Client: My target is a DUF3574 domain-containing protein: MVKATFYIPKEYPNSEPIPQDIFNDIKQFLIIEFGGFTILGEATGQWRNPKTGEVAADDSIVFQVGLEKEKVAILKKFLIEMKEKLKQEEIYFELNKETEIEML

The starting design is a 90-residue minibinder: MSEEEADEVGRRLAERFARLLRERGFNVDAYYAAGIIFISHEGVAMFYLKLPDLKVIMAEIGPSERAEEIAEFLREKLARLAREVAREVQ

Where do they meet?

Consultant: On target helices, where hydrophobic Phe29, Ile32 and Phe78 lie among charged residues. The binder covers this patch with Ala33, Ala34, Ile36, Phe38 and Tyr48. Its Tyr31 and Tyr48 hydrogen-bond to target Asp25, its Lys50 pairs with target Glu33, and its Glu3 and Asp7 with target Lys77. All structures and binding changes here are computed, not measured.

Client: Take the best design so far as the reference. What's the effect of the binder mutations A33E and K50L?

Consultant: Negative, and strongly so in the prediction, with no reliable pose. Binder Ala33, on strand 1, lies against target Phe78 and Glu81, so glutamate there probably meets a like charge. Leucine at 50 also cannot keep the salt bridge to target Glu33.

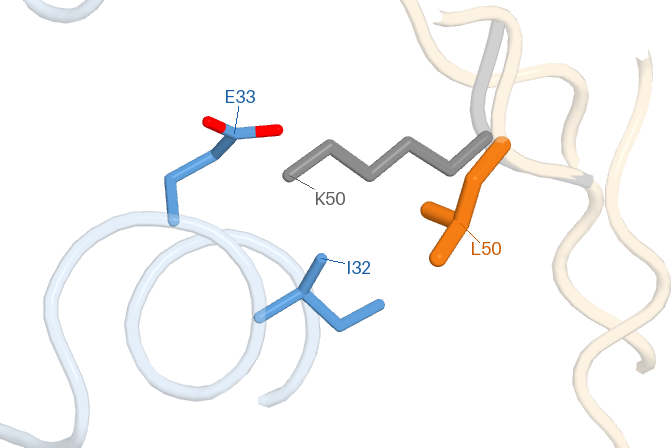
K50L near target Ile32 and Glu33, with the old side chain gray, the new one orange and target residues blue. The close-ups each come from a single predicted structure, whose polar contacts are dashed; the text follows the consensus of the predictions, so the two can differ.

Client: Describe the binding consequence of F38M with V56K.

Consultant: A steep predicted decline, leaving the binder's placement uncertain. Its Phe38, on strand 2, rests on target Asp25 and Phe78, while its Val56 has no steady partner. Losing the flat ring is a plausible cause, though the mutations aren't separated.

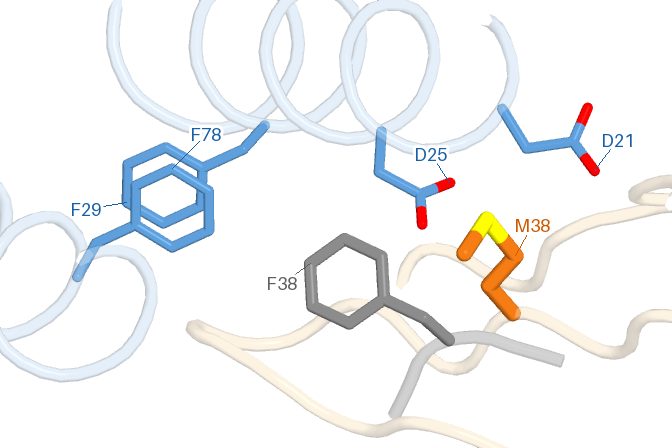
F38M beside target Asp21, Asp25, Phe29 and Phe78.

Client: Would G43I with K50I help or hurt?

Consultant: Hurt badly, by prediction; no convincing complex emerges. The bridge to target Glu33 again loses its lysine. Binder Gly43 only grazes target Asp21, but a branched residue might strain its loop.

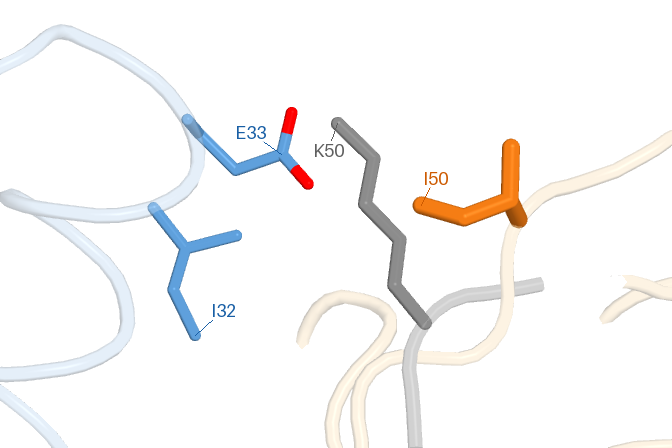
K50I beside target Ile32 and Glu33.

Client: Does the Y32W, A34H candidate gain or lose affinity?

Consultant: It loses much of its predicted affinity and has no dependable pose. Binder Tyr32 hardly reaches the target, but loop residue Ala34 nestles against target Phe29, Lys77 and Phe78, where histidine is probably too bulky.

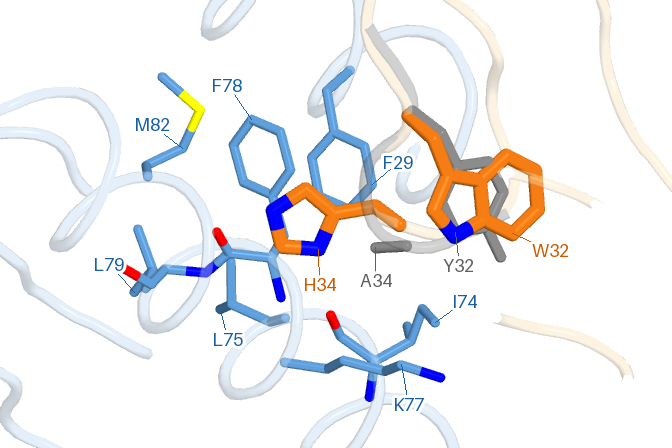
A34H and Y32W, with target residues including Phe29, Lys77 and Phe78.

Client: True or false: A33M with M46N binds less tightly than the reference.

Consultant: False; it is predicted to bind more tightly, and becomes the reference. Binder Met33 keeps alanine's contacts with target Phe78 and Glu81 and extends to Met82 and Lys85, plausibly burying more surface. On strand 3, binder Asn46 only brushes target Asp21, where methionine packs, and binder Ala34 loses its backbone hydrogen bond to target Glu81. Neither mutation can take sole credit.

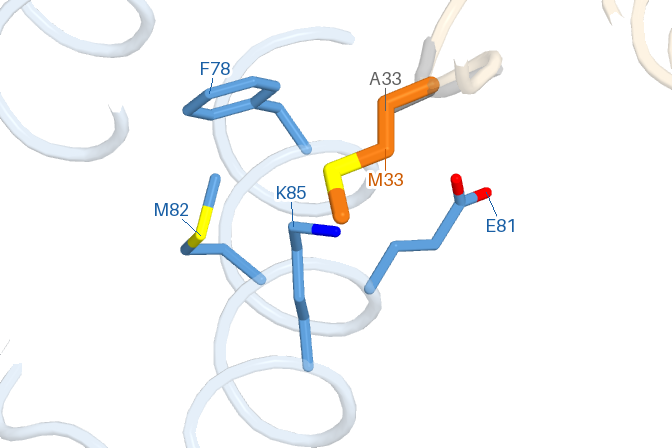
A33M among target Phe78, Glu81, Met82 and Lys85.

Client: Could V44E, L51P and I61G give a tighter hold?

Consultant: Yes, a tighter modelled hold, so all three carry forward. The contacts don't readily explain it: no new residue steadily touches the target, and the replaced Ile61 only skims target Asp21 and Asn24. Elsewhere, binder Lys55 gains a hydrogen bond to target Gln28, and binder Ile57 shifts from target Ile32 to Gln28.

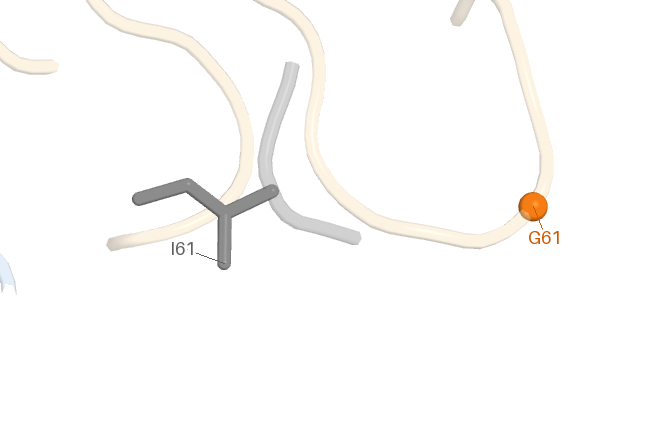
I61G, with no target residue near enough to draw.

Client: What's the effect of D7E, M33A and K55I?

Consultant: Neutral in the prediction, so the reference stands. Binder Glu7 keeps the bridge to target Lys77, alanine at 33 gives up target Met82 and Lys85, and isoleucine at 55 drops the bond to target Gln28. New packing by binder Ala34, Phe38 and Met58 may compensate, or Met33's reach may matter only modestly.

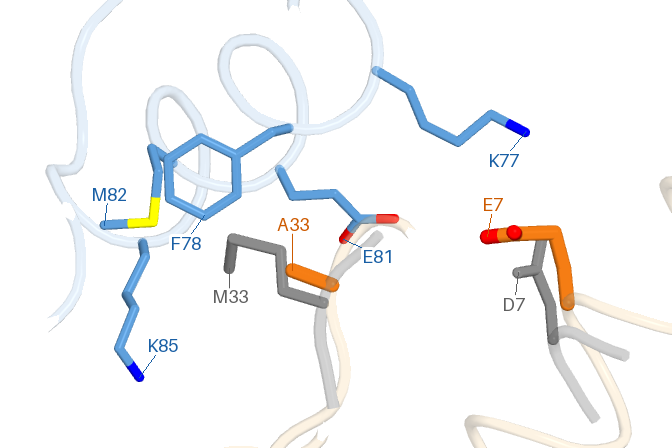
M33A and D7E with target Lys77, Phe78, Glu81, Met82 and Lys85.

Client: Sum up the consequence of A34D, K50N and K55S.

Consultant: A large computed decline, without a trustworthy pose. Binder Ala34 now sits against target Phe29, Ile74 and Phe78, where burying aspartate's charge is probably costly. The lysines that engage target Glu33 and Gln28 disappear too.

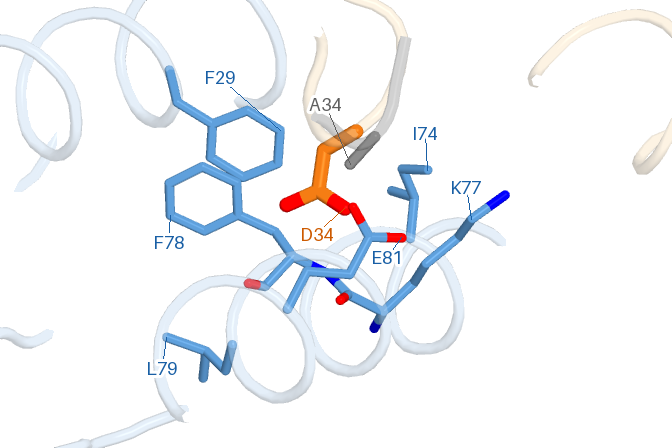
A34D with target residues including Phe29, Ile74 and Phe78.

Client: Would D7S, M33Q and S40W help or hurt?

Consultant: They are expected to hurt greatly, and the binding arrangement is unresolved. Serine cannot form a salt bridge with target Lys77, and glutamine is more polar than methionine against target Phe78 and Met82. Tryptophan might crowd target Asp21, which binder Ser40 just reaches.

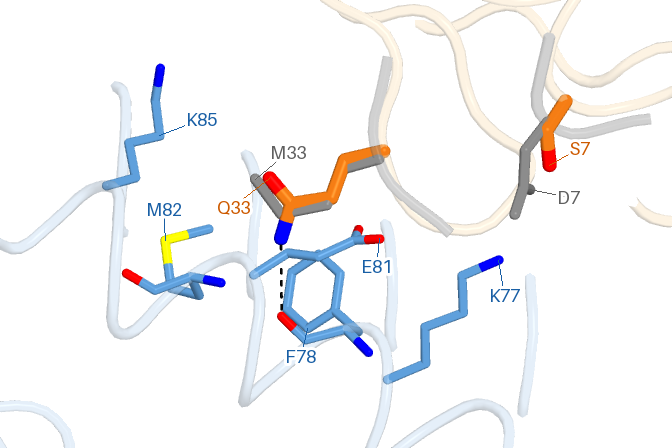
M33Q and D7S with target residues including Lys77, Phe78 and Met82.

Client: Does F38Y with Y48N gain or lose affinity?

Consultant: It loses predicted affinity, by a wide margin. Binder Tyr38 lies on target Asp25 as phenylalanine does. On strand 3, however, binder Asn48 retains only target Ile32, losing tyrosine's hydrogen bond to Asp25 and its packing on Asp25 and Gln28. Asparagine seems too short to span them.

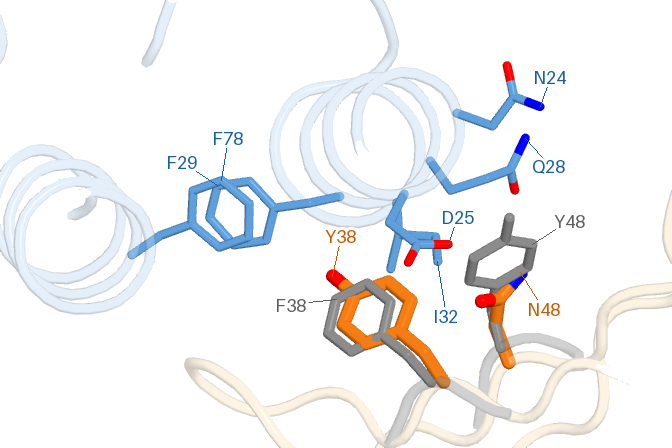
Y48N and F38Y with target residues including Asp25, Gln28 and Ile32.

Client: True or false: N46Q with K55V binds less tightly than the reference.

Consultant: False; modelled binding is tighter, and this is the new reference. Binder Gln46 hydrogen-bonds to target Asp21, which asparagine scarcely reaches, so the extra methylene may supply the needed length. Binder Val55 forfeits the bond to target Gln28, but binder Met58 now rests there, and binder Leu54 meets target Ile32. Either mutation could contribute.

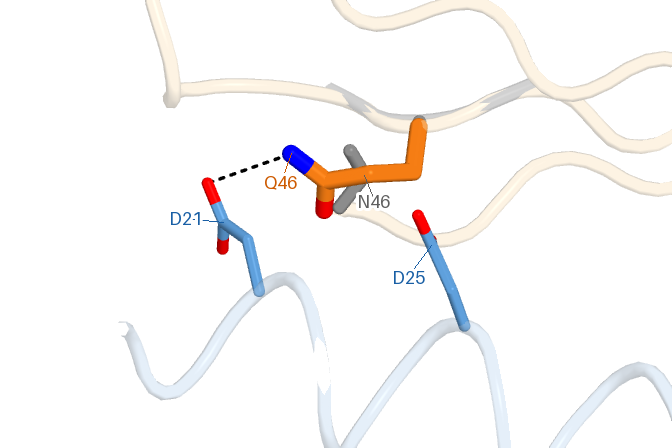
N46Q beside target Asp21 and Asp25.

Client: Could Y31W with F38L tighten the hold?

Consultant: No, the predicted hold is far looser, with no settled pose. Binder Tyr31 hydrogen-bonds to target Asp25 and leans on Lys85, and tryptophan lacks its hydroxyl. Leucine may also cover target Asp25 and Phe29 less well than binder Phe38 does.

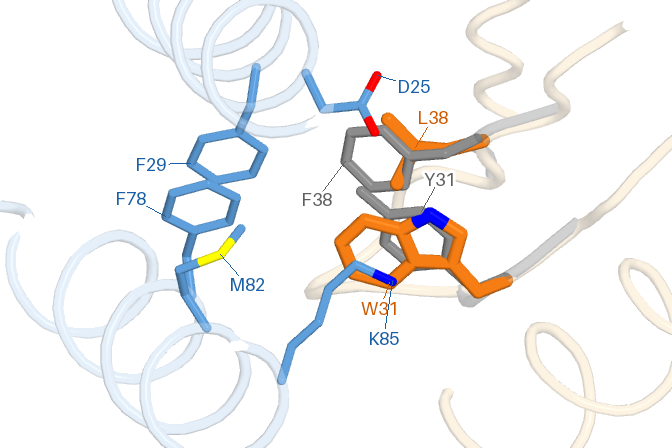
Y31W and F38L with target residues including Asp25, Phe29 and Lys85.

Client: What's the effect of Y48H with M58L?

Consultant: Negative, the prediction says. Binder His48 keeps the hydrogen bond to target Asp25 and contact with Gln28, but loses packing on Asp25 and Ile32. Binder Leu58 adds target Asn24 to its Gln28 contact, while binder Leu54 leaves target Ile32. Tyrosine's larger ring may matter alongside its hydrogen bond.

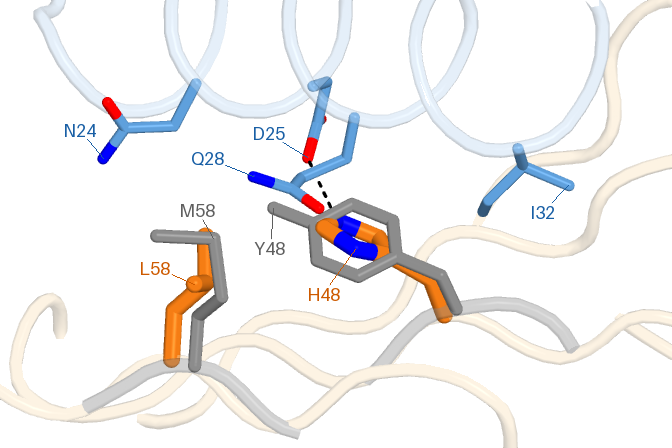
Y48H and M58L with target Asn24, Asp25, Gln28 and Ile32.

Client: Describe the binding consequence of E3A, D7S and A34V.

Consultant: Essentially none is predicted, so the reference stays. Both salt bridges from the binder's first helix to target Lys77 vanish. Binder Val34 keeps target Phe29 and Phe78, exchanging Ile74 for Lys77. Either those bridges contribute little or valine offsets their loss.

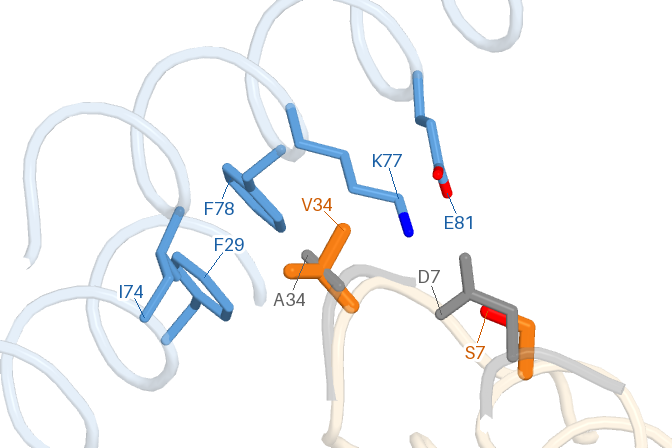
A34V and D7S with target residues including Phe29, Lys77 and Phe78.

Client: Would Y31L with Y48Q help or hurt?

Consultant: Hurt severely, as modelled, with no clear docking position. Both binder tyrosines that hydrogen-bond to target Asp25 are removed, probably leaving that carboxylate short of partners and sacrificing ring packing as well.

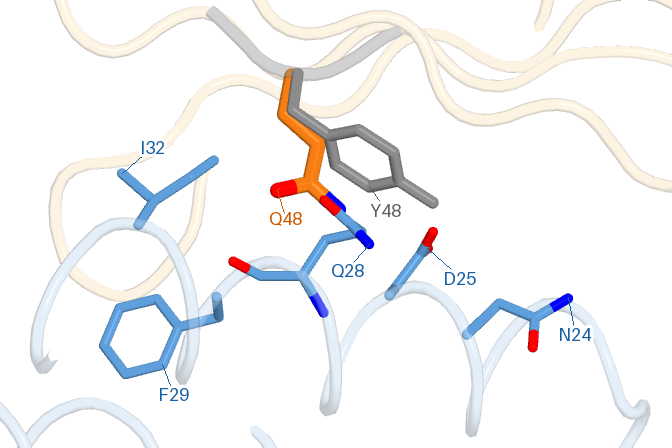
Y48Q with target residues including Asp25, Gln28 and Ile32.

Client: Does the F38S, Y48D candidate gain or lose affinity?

Consultant: It loses computed affinity heavily and cannot be placed with confidence. Two binder rings lying on target Asp25 and its neighbours become small polar groups, and the new aspartate may repel Asp25.

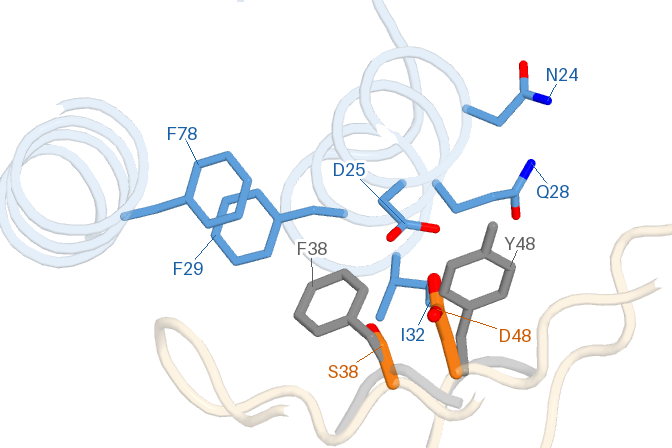
Y48D and F38S with target residues including Asp25, Phe29 and Ile32.

Client: True or false: the Y32R, F38I, Y48W candidate binds less tightly.

Consultant: True, far less tightly by prediction, and its pose is uncertain. Binder Tyr32 is peripheral, so suspicion falls on the other positions. Isoleucine lacks the flat face that meets target Phe29, and tryptophan, though aromatic, is bulkier than tyrosine and offers target Asp25 no hydroxyl.

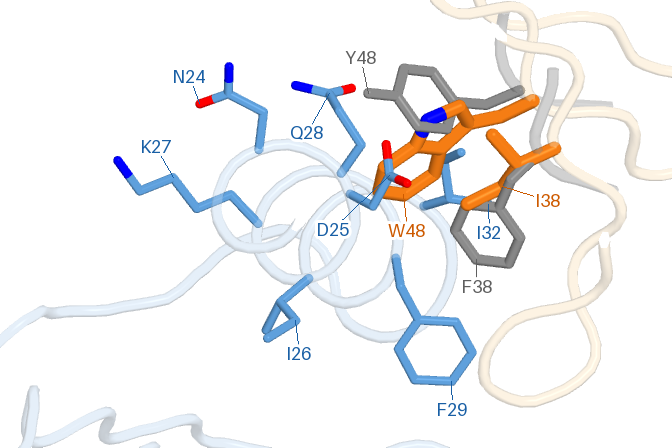
Y48W and F38I with target residues including Asp25, Gln28, Phe29 and Ile32.

Client: Could D7Y, M33R and G43R give a tighter hold?

Consultant: No, a much looser one is expected. Binder Arg33 keeps target Phe78 and Glu81 but loses Met82 and brings positive charge near Lys85, which likely repels it. Binder Tyr7 and Arg43 find no steady partners, and both bridges to target Lys77 go.

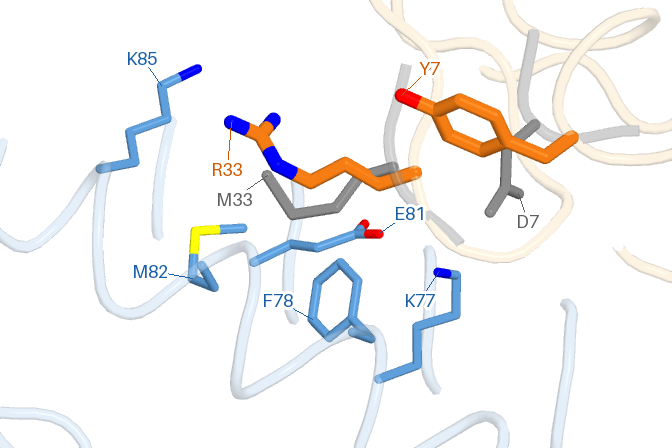
M33R and D7Y with target residues including Lys77, Met82 and Lys85.

Client: Which candidate is best overall?

Consultant: The one carrying A33M, V44E, M46Q, L51P, K55V and I61G, predicted to bind far better than the start, with a confidently modelled interface: MSEEEADEVGRRLAERFARLLRERGFNVDAYYMAGIIFISHEGEAQFYLKPPDLVVIMAEGGPSERAEEIAEFLREKLARLAREVAREVQ

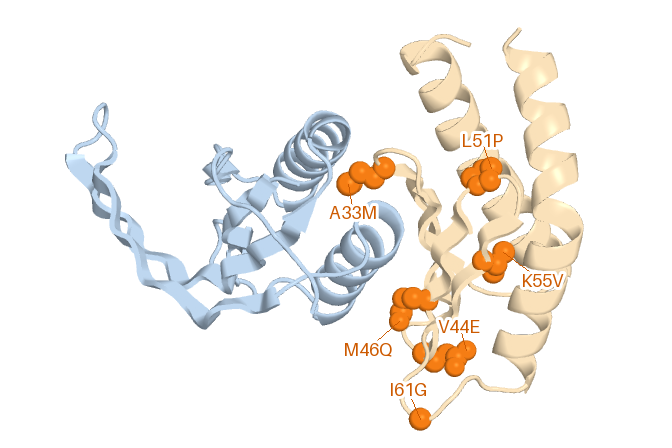
The final complex, with the target pale blue, the binder pale orange and side chains that differ from the start as orange spheres.

Client: What does this target want from a binder?

Consultant: The predictions favor an aromatic core: binder Tyr31 and Tyr48 hydrogen-bonding to target Asp25, and binder Phe38 against target Asp25 and Phe29. Around it, they favor a small nonpolar residue at 34, methionine at 33 though alanine appears tolerable, glutamine at 46 for target Asp21, and lysine at 50 for target Glu33. The binder's acids at 3 and 7 and its Lys55 look negotiable.

They disfavor replacing those three rings, even with other aromatics, removing binder Lys50, putting charge at binder positions 33 or 34, or adding a ring at 34. Because the mutations come in groups, each preference remains an inference.